Biochemist: The target is an octanoyltransferase from Alicyclobacillaceae.

Target sequence: MATSLVWRSLGVVPYDDALDMQVSQALKLLNLEDDAQTVFALEHPRTITVGRNGSDANILLPVEVLTRKGFEVRMVDRGGDVTYHGPGQWVLYPVLHLAPWGNDVARFVRNLEEVVIRALAEVGIESRRIDDLPGVWVGEDKICAVGARVKKRPSGEFVTYHGIALNVNTNLQDFDVIVPCGIRDRGVTSVAAVLGAPQDMKAWEDRLRRHFSEVFACEVVLTEAPA

Starting minibinder: MKFLSREEFAEELEKNPDGPILNELFEYQLERALEKLGISVEEYDSFSEEEKNEFDSENLDIEVVFPGNSGLYFKVIDPDGDEIVFVYKDDQ

Predicted starting complex, target first:
Amino acid sequence: MATSLVWRSLGVVPYDDALDMQVSQALKLLNLEDDAQTVFALEHPRTITVGRNGSDANILLPVEVLTRKGFEVRMVDRGGDVTYHGPGQWVLYPVLHLAPWGNDVARFVRNLEEVVIRALAEVGIESRRIDDLPGVWVGEDKICAVGARVKKRPSGEFVTYHGIALNVNTNLQDFDVIVPCGIRDRGVTSVAAVLGAPQDMKAWEDRLRRHFSEVFACEVVLTEAPA
Amino acid sequence: MKFLSREEFAEELEKNPDGPILNELFEYQLERALEKLGISVEEYDSFSEEEKNEFDSENLDIEVVFPGNSGLYFKVIDPDGDEIVFVYKDDQ
């Protein structure tokens, strides 16, 4: 019997609200109150996140200026360098317990990458993994950020949250206000930039969902999201 | 940033190449949290399962970093914000 997964399409959701939704669902999995495998699919308003140990030097403008430019600036509790989310970027947050996938975190993350790689290939975009660099790449430019956070059930099963952020119609100039991890050798790109035309965000959600279903070998059940 | 020695982790990887490395990072993180909060292991072991889950969810969290196909990187940030990075690379 295939694993069942609930796909929640949420629209544009503030970063902290989406984090609260993820943590709430993860706690249910951790406390054995629920076994539901969930993916939250959403976009964020223009948001810069800064890890608690991240350097403010990687934010190139004062917070007040960023706020006037319409960015939300969020300090996040754990790990990660400075990053950007915004409209036109599909964000998938799988909140899963990993027993159906061998309780294997490496497999989980490689599967997330595979979903994106297959979705890009469907529209003729060749992409790849680069050793020692997270994410999915087109040439030397990152098109999708990939990451995971992991907690553990009492039974020893791993529970995930966070996930992927795929640049579809993302305003790539918004990345110009940060120096991600202090690395300047590589850029960012988007599906729209590679193909030379704006993309249908709903079509991209459907594409990601189909490849998620195939790669994770799961039956996806759609649910209506609250507004 | 803190590390276990490469040799110490190589020995544990040889015993438990896939699943237990993440468990060992959780155990390390737990020990650090207990030490900083002044809670003995015996006291923690006496917690109910619900109390353990609440403690763990508040104090333990592992960031998983994957650089593509080369292996697994784990980042642990303890309650004081110290980064402890475990690096696992196959065929390296």
């Amino acid at each position: 019997m295939a694993t069942s997964l609930v796909w929640r399409s949420l629209g544009v959701v503030p970063y902290d609200d989406a984090l609260d939704m993820q943590v709430s669902q993860a706690l249910k999995l951790l406390n054995l109150e629920d076994d539901a495998q969930t993916v939250f699919a959403l976009e964020h308003p223009r948001t810069i996140t800064v890890g608690r140990n991240g350097s403010d030097a990687n934010i190139l403008l004062p917070v007040e200026v960023l706020t006037r430019k319409g960015f939300e600036v969020r300090m996040v509790d754990r790990g990660g360098d400075v990053t950007y989310h915004g409209p036109g970027q599909w964000v998938l947050y799988p909140v899963l317990h990993l027993a159906p996938w061998g309780n294997d975190v490496a497999r989980f993350v490689r599967n997330l990458e595979e979903v994106v790689i297959r979705a890009l290939a469907e529209v003729g975009i060749e992409s790849r993994r680069i050793d020692d660099l997270p994410g999915v790449w087109v040439g030397e430019d990152k098109i999708c950020a990939v990451g995971a956070r992991v907690k553990k059930r009492p039974s020893g099963e791993f529970v995930t949250y966070h996930g992927i952020a795929l640049n579809v119609n993302t305003n790539l100039q918004d990345f110009d206000v940060i120096v991600p991890c202090g690395i300047r050798d590589r850029g960012v790109t988007s599906v729209a930039a590679v193909l030379g035309a704006p993309q249908d965000m709903k079509a991209w959600e459907d594409r990601l969902r189909r490849h998620f279903s195939e790669v994770f070998a799961c039956e996806v059940v759609l649910t209506e999201a609250p507004a | 940033m803190k590390f276990l020695s490469r040799e110490e982790f190589a020995e544990e990887l040889e015993k438990n190449p896939d699943g237990p490395i993440l468990n060992e990072l959780f155990e390390y993180q737990l020990e650090r949290a207990l030490e900083k909060l002044g809670i003995s292991v015996e006291e923690y072991d006496s917690f109910s399962e619900e109390e353990k889950n609440e403690f763990d969810s508040e104090n333990l969290d592992i960031e998983v970093v994957f650089p593509g196909n080369s292996g697994l990187y784990f980042k642990v940030i303890d309650p004081d914000g110290d980064e402890i990075v475990f690096v696992y690379k196959d065929d390296q």

Structural biologist: All structures and binding effects here are predictions from computer-built interfaces, not measurements.

Biochemist: The first mutant is L60I, in a binder loop. The starting design has no dependable docked position, so L60 has no known partner. Does it gain or lose affinity?

Structural biologist: Neither; predicted affinity is conserved. The model still cannot place the binder, and the starting design remains the parent sequence.

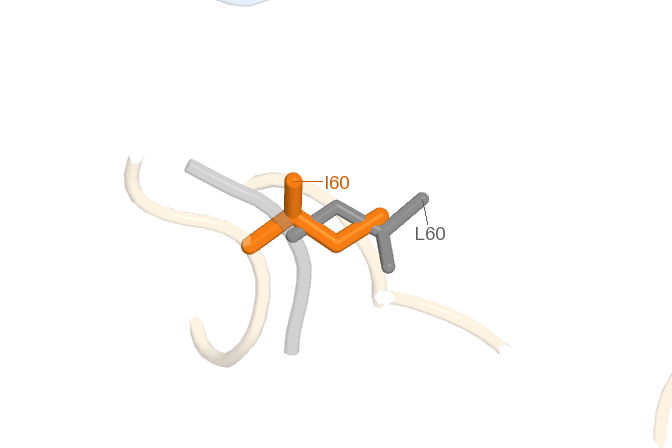
Close-up of L60I, with the old side chain gray and the new one orange; target residues, blue in these views, are too distant to appear. Each close-up shows one of several predicted models, with close polar atoms joined by dashes; the text goes by what most predictions agree on, which may be fewer bonds.

Biochemist: Is N53Q+S70D, in the binder's fourth helix and a loop, worse at binding? Neither original residue has an assignable contact.

Structural biologist: No, it is predicted to be comparable. A longer amide and an added negative charge leave the docking unresolved, so neither is kept.

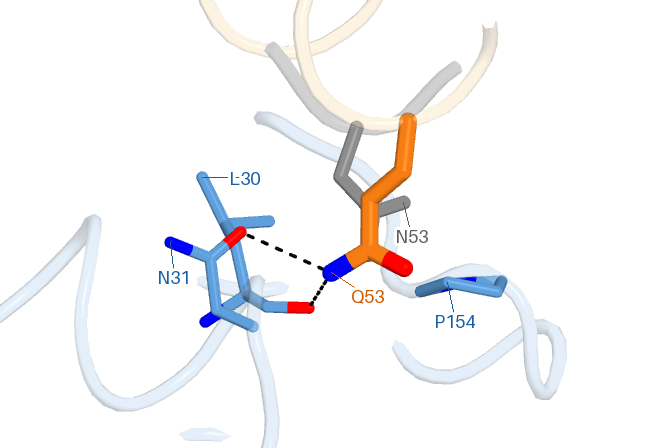
N53Q with target residues L30, N31 and P154.

Biochemist: L22I+S70N+G71T alters the binder's second helix, that same loop and the second strand, again without known contacts. Does it weaken the interaction?

Structural biologist: No, the modelled interaction is essentially unaffected. The placement remains uncertain, and the parent sequence stands.

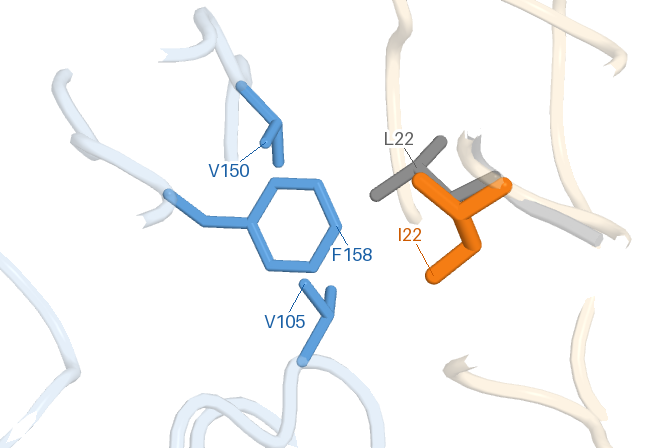
L22I with target residues V105, V150 and F158.

Biochemist: Is S57Y+L72M favourable? These binder positions, in the fourth helix and second strand, also lack established partners.

Structural biologist: It is predicted to be neutral and is not retained. Without a credible complex, that says little about what either site prefers.

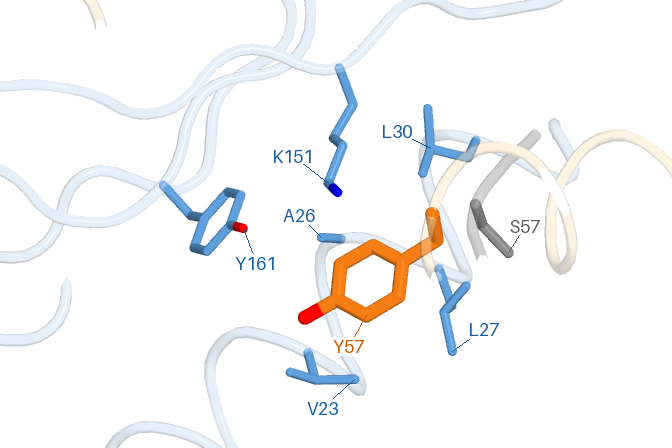
S57Y with target residues including L27, L30, K151 and Y161.

Biochemist: F26L+E49R+N53E+P67I changes two binder helices and the first strand, all still without defined contacts. Does it make a weaker binder?

Structural biologist: Yes, weaker by prediction, so it is dropped. Neither version docks convincingly, and contacts cannot explain the loss.

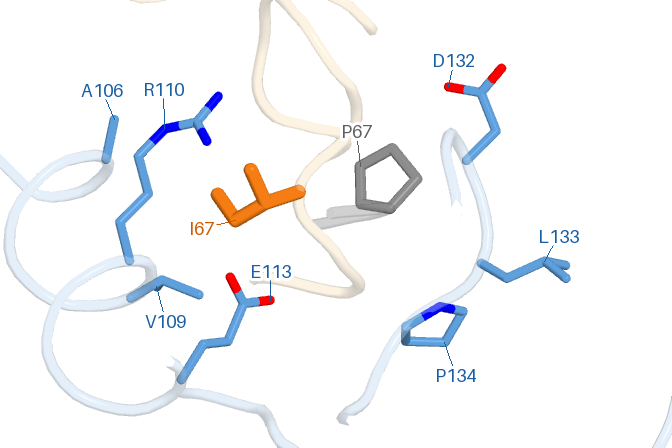
P67I with target residues including R110, D132, L133 and P134.

Biochemist: D61E+N69H replaces two binder loop residues with no known partners. Does affinity rise or fall?

Structural biologist: Predicted affinity rises, and this becomes the parent sequence. The binder now has a credible position. Its E61 lies against target R149, K151 and Y161, forming salt bridges with the basic pair and a hydrogen bond with the tyrosine. Binder H69 rests against target R129. Glutamate reaches further than aspartate, which plausibly suits that positive patch, but the two replacements share the credit.

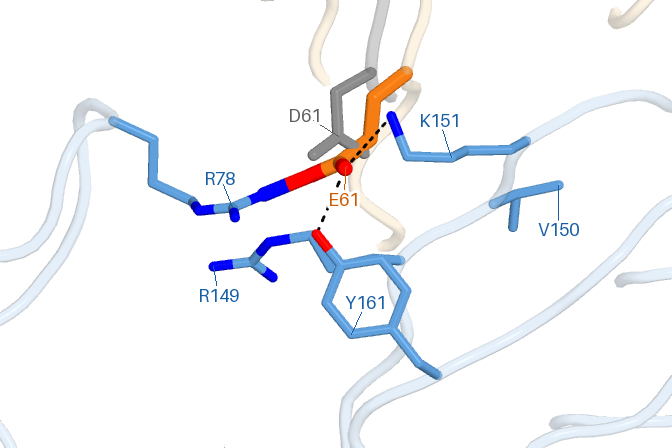
D61E with target residues including R149, K151 and Y161.

Biochemist: Binder L72, in the second strand, touches target A106. Is L72F worse at binding?

Structural biologist: No, the two are predicted to be comparable, and leucine stays. The ring meets the same alanine, so the extra bulk apparently adds little. Nearby contacts shift: binder V64 trades target A148 for V105, and binder V65 takes over from F66 against target P134.

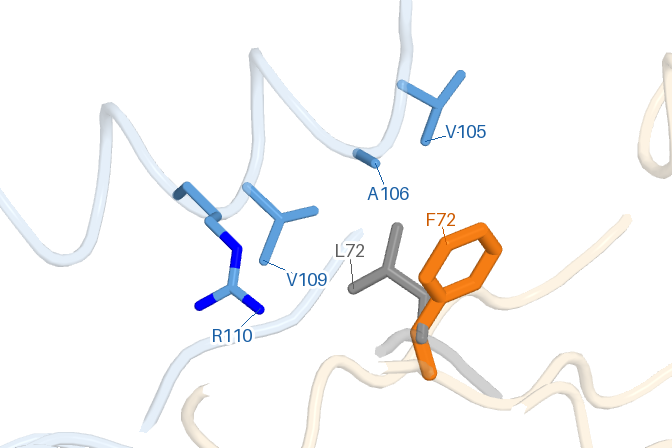
L72F with target residues V105, A106, V109 and R110.

Biochemist: In the parent sequence, F66 in the binder's first strand leans on target P134. Does F66S weaken the interaction?

Structural biologist: No, the modelled interaction tightens, and S66 is carried forward. The serine hydrogen-bonds to target R110 and E113, and the backbone of binder G71 also bonds to R110. Binder V64 and V65 shift as they do with L72F, so that shift alone is an unlikely explanation. A small hydroxyl side chain probably suits these charged helix residues better than a large ring does.

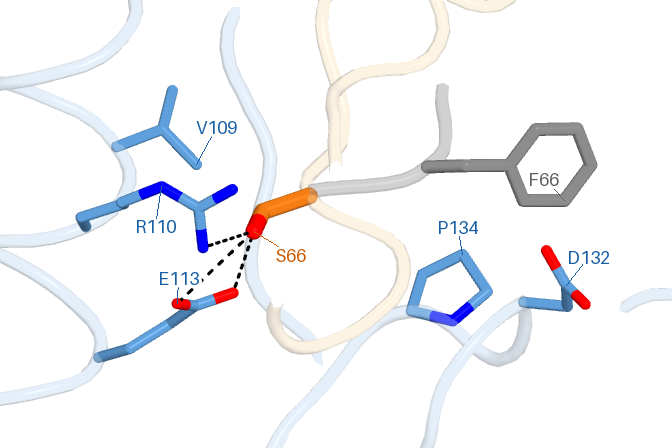
F66S with target residues including R110, E113 and P134.

Biochemist: Binder F26, in the second helix, nestles against target V150, K151, K152 and F158, while loop residue D80 has no lasting contact. Is F26Y+D80L favourable?

Structural biologist: No, it is predicted to be strongly unfavourable and is discarded. The binder loses its defined position. Tyrosine's hydroxyl may fit poorly among the target's nonpolar side chains and lysine stems, although the leucine could also contribute.

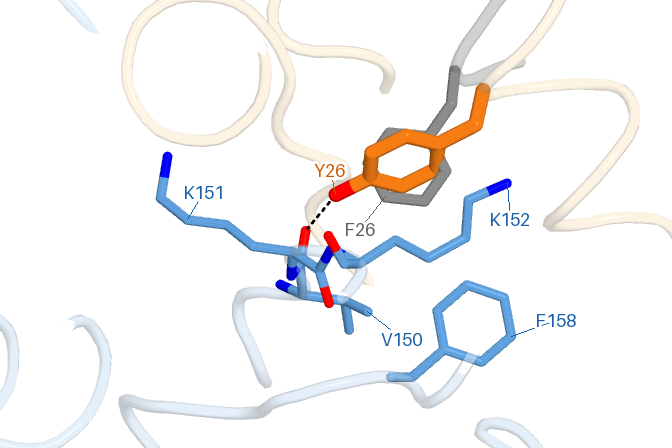
F26Y with target residues V150, K151, K152 and F158.

Biochemist: In the binder's strands, I62 pairs its backbone with target V150, P67 touches target D132 and bonds to its backbone, and L72 meets target A106. Does I62V+P67L+L72M make a weaker binder?

Structural biologist: No, a stronger one by prediction, and it is the new parent sequence. All those contacts persist, while L67 also reaches target L133 and P134. Binder V64 gains contact with target V150, and the backbones of binder G68 and S70 bond to target L133 and R110, respectively. Hydrogen bonds from binder S66 to R110 and binder Y73 to D132 disappear. Leucine may cover the target loop better and free the backbone from proline's constraint, but no replacement is isolated here.

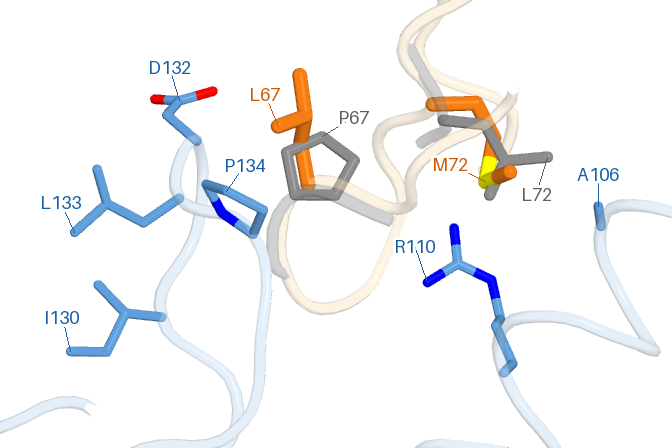
P67L and L72M with target residues including A106, D132, L133 and P134.

Biochemist: Binder L60 only grazes target K151, and binder S66 hydrogen-bonds to target E113. Does L60H+S66A gain or lose affinity?

Structural biologist: It loses a great deal of predicted affinity, no longer docks reliably and is set aside. Alanine is small but lacks the hydroxyl, which fits the idea that position 66 needs a hydrogen-bonding group as well as little bulk. Histidine at 60 may also be responsible.

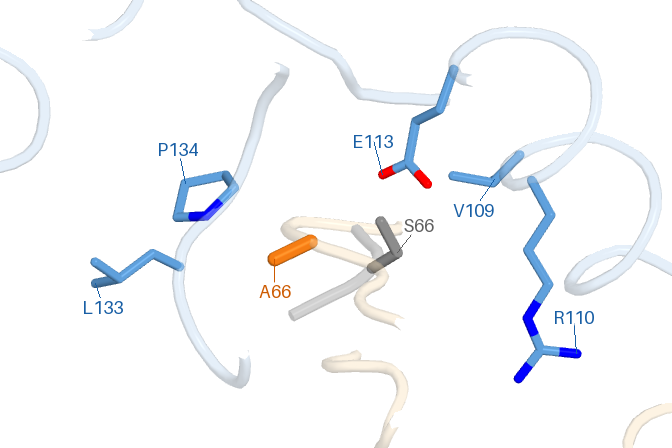
S66A with target residues including R110, E113 and P134.

Biochemist: L60I+V64K+G68A revisits that glancing contact with target K151. Binder V64 touches target V105 and V150 and pairs its backbone with A148, while the backbone of binder G68 bonds to target R110 and L133. Is this mutant worse at binding?

Structural biologist: Yes, far worse in the prediction, with no trustworthy placement, so the parent sequence stays. Lysine would bring a charge between nonpolar valines, and alanine could hinder a loop shape that glycine permits. Either might suffice. L60I's earlier neutrality comes from an undocked design, so it cannot be cleared either.

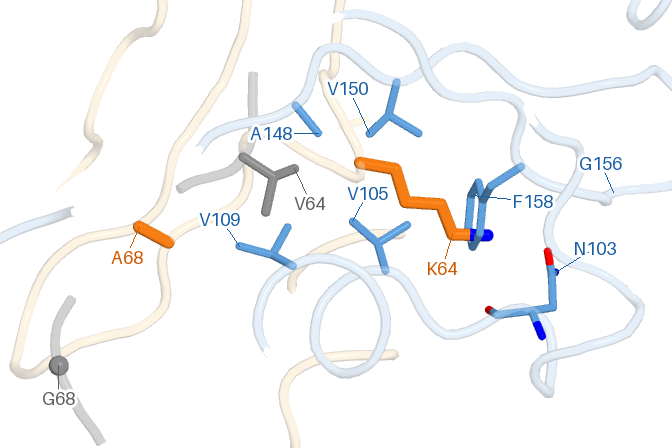
V64K and G68A, laid onto the parent sequence's pose, with target residues including V105, A148 and V150.

Biochemist: Binder V65 touches target P134, and the backbone of binder S70 bonds to target R110. Binder E49, in the fourth helix, and P79, in a loop, have no persistent partners. Does E49D+V65Q+S70D+P79V weaken the interaction?

Structural biologist: No, it is predicted to tighten, and all four replacements enter the parent sequence. Q65 keeps the P134 contact and adds a hydrogen bond to the backbone of target V146. D70 only brushes R110, V79 skims target R78, and D49 stays unengaged. Binder H69 loses a backbone bond to target D131. Glutamine's longer, polar reach is an attractive explanation, though its share is not isolated.

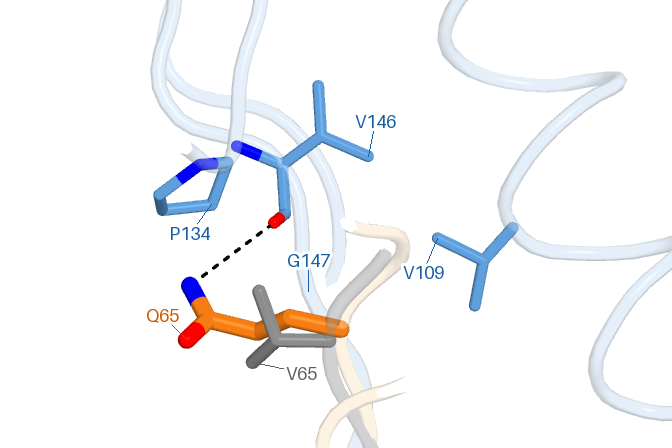
V65Q with target residues V109, P134, V146 and G147.

Biochemist: Binder F26 still sits against target V150, K151, K152 and F158. Is F26V favourable on its own?

Structural biologist: No, it is strongly unfavourable in the model, and phenylalanine stays. Valine retains only a faint contact with K152, and binder Q65 loses its bond to target V146. The short side chain probably cannot fill the space the ring occupies. The leucine and tyrosine mutants also fare worse, though they carry other replacements.

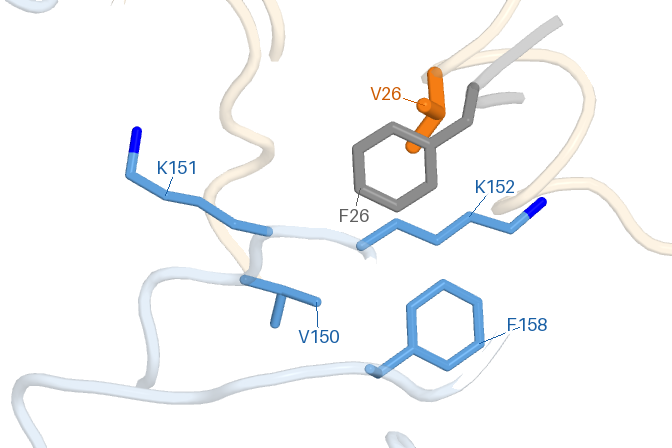
F26V with target residues V150, K151, K152 and F158.

Biochemist: Binder F3, near the N-terminus, touches target D132, and binder L22 meets target V105 and F158. Binder Q65 contacts target P134 and the V146 backbone, and binder D80 just reaches target R52. Does F3H+L22F+Q65V+D80Y make a weaker binder?

Structural biologist: Yes, a much weaker one by prediction, and it is not kept. H3 and Y80 hold no stable contacts, while F22 keeps leucine's partners. V65 touches target P134 and G147 but gives up the hydrogen bond. Bonds from binder N53, G68 and G71 to target L30, L133 and R110, respectively, also vanish. The loss is consistent with glutamine helping at 65, but the damage may have several sources.

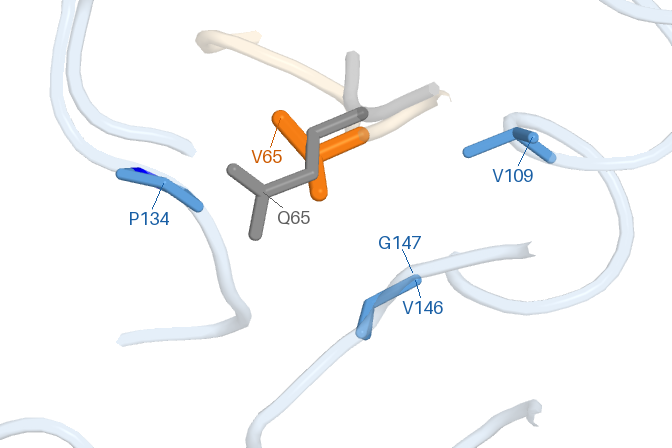
Q65V with target residues V109, P134, V146 and G147.

Biochemist: Which design is best overall?

Structural biologist: The one carrying E49D+D61E+I62V+V65Q+F66S+P67L+N69H+S70D+L72M+P79V. It has a confidently modelled interface and is predicted to bind far better than the starting design.

Final sequence: MKFLSREEFAEELEKNPDGPILNELFEYQLERALEKLGISVEEYDSFSDEEKNEFDSENLEVEVQSLGHDGMYFKVIDVDGDEIVFVYKDDQ

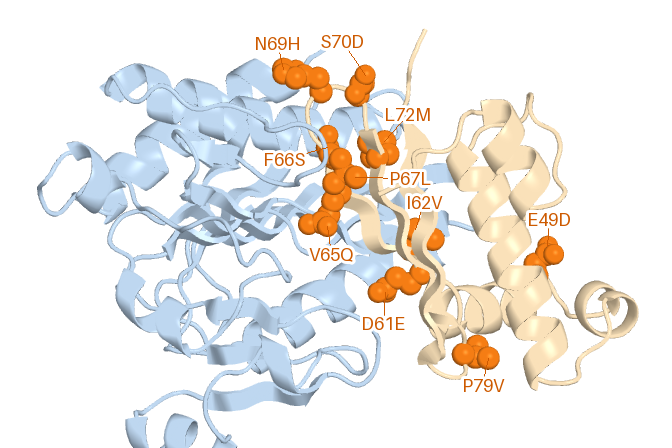
The final complex, with the target pale blue, the binder pale orange and side chains that differ from the start shown as orange spheres.

Biochemist: What does this target want from a binder?

Structural biologist: The predictions favour a binder strand that pairs with a target strand, with V62 and V64 bonding to the backbone of target V150 and A148. Acidic side chains at binder 61 and 63 complement target R149, and E61 also engages K151 and Y161. Glutamine at 65 reaches the target V146 backbone, and a small hydroxyl at 66 suits target R110 and E113. Binder L67 covers target D132 to P134, followed by a glycine whose backbone bonds to the same loop.

The favoured nonpolar contacts come from binder F26 against target V150 to K152 and F158, binder L22 and V64 against target V105, and binder M72 against target A106, where leucine and phenylalanine also fit. The clearest things to avoid are shrinking F26 to valine and putting phenylalanine at 66. Tyrosine at 26, lysine at 64 and alanine at 66 or 68 also look unfavourable in the predictions, though each appears only alongside other replacements.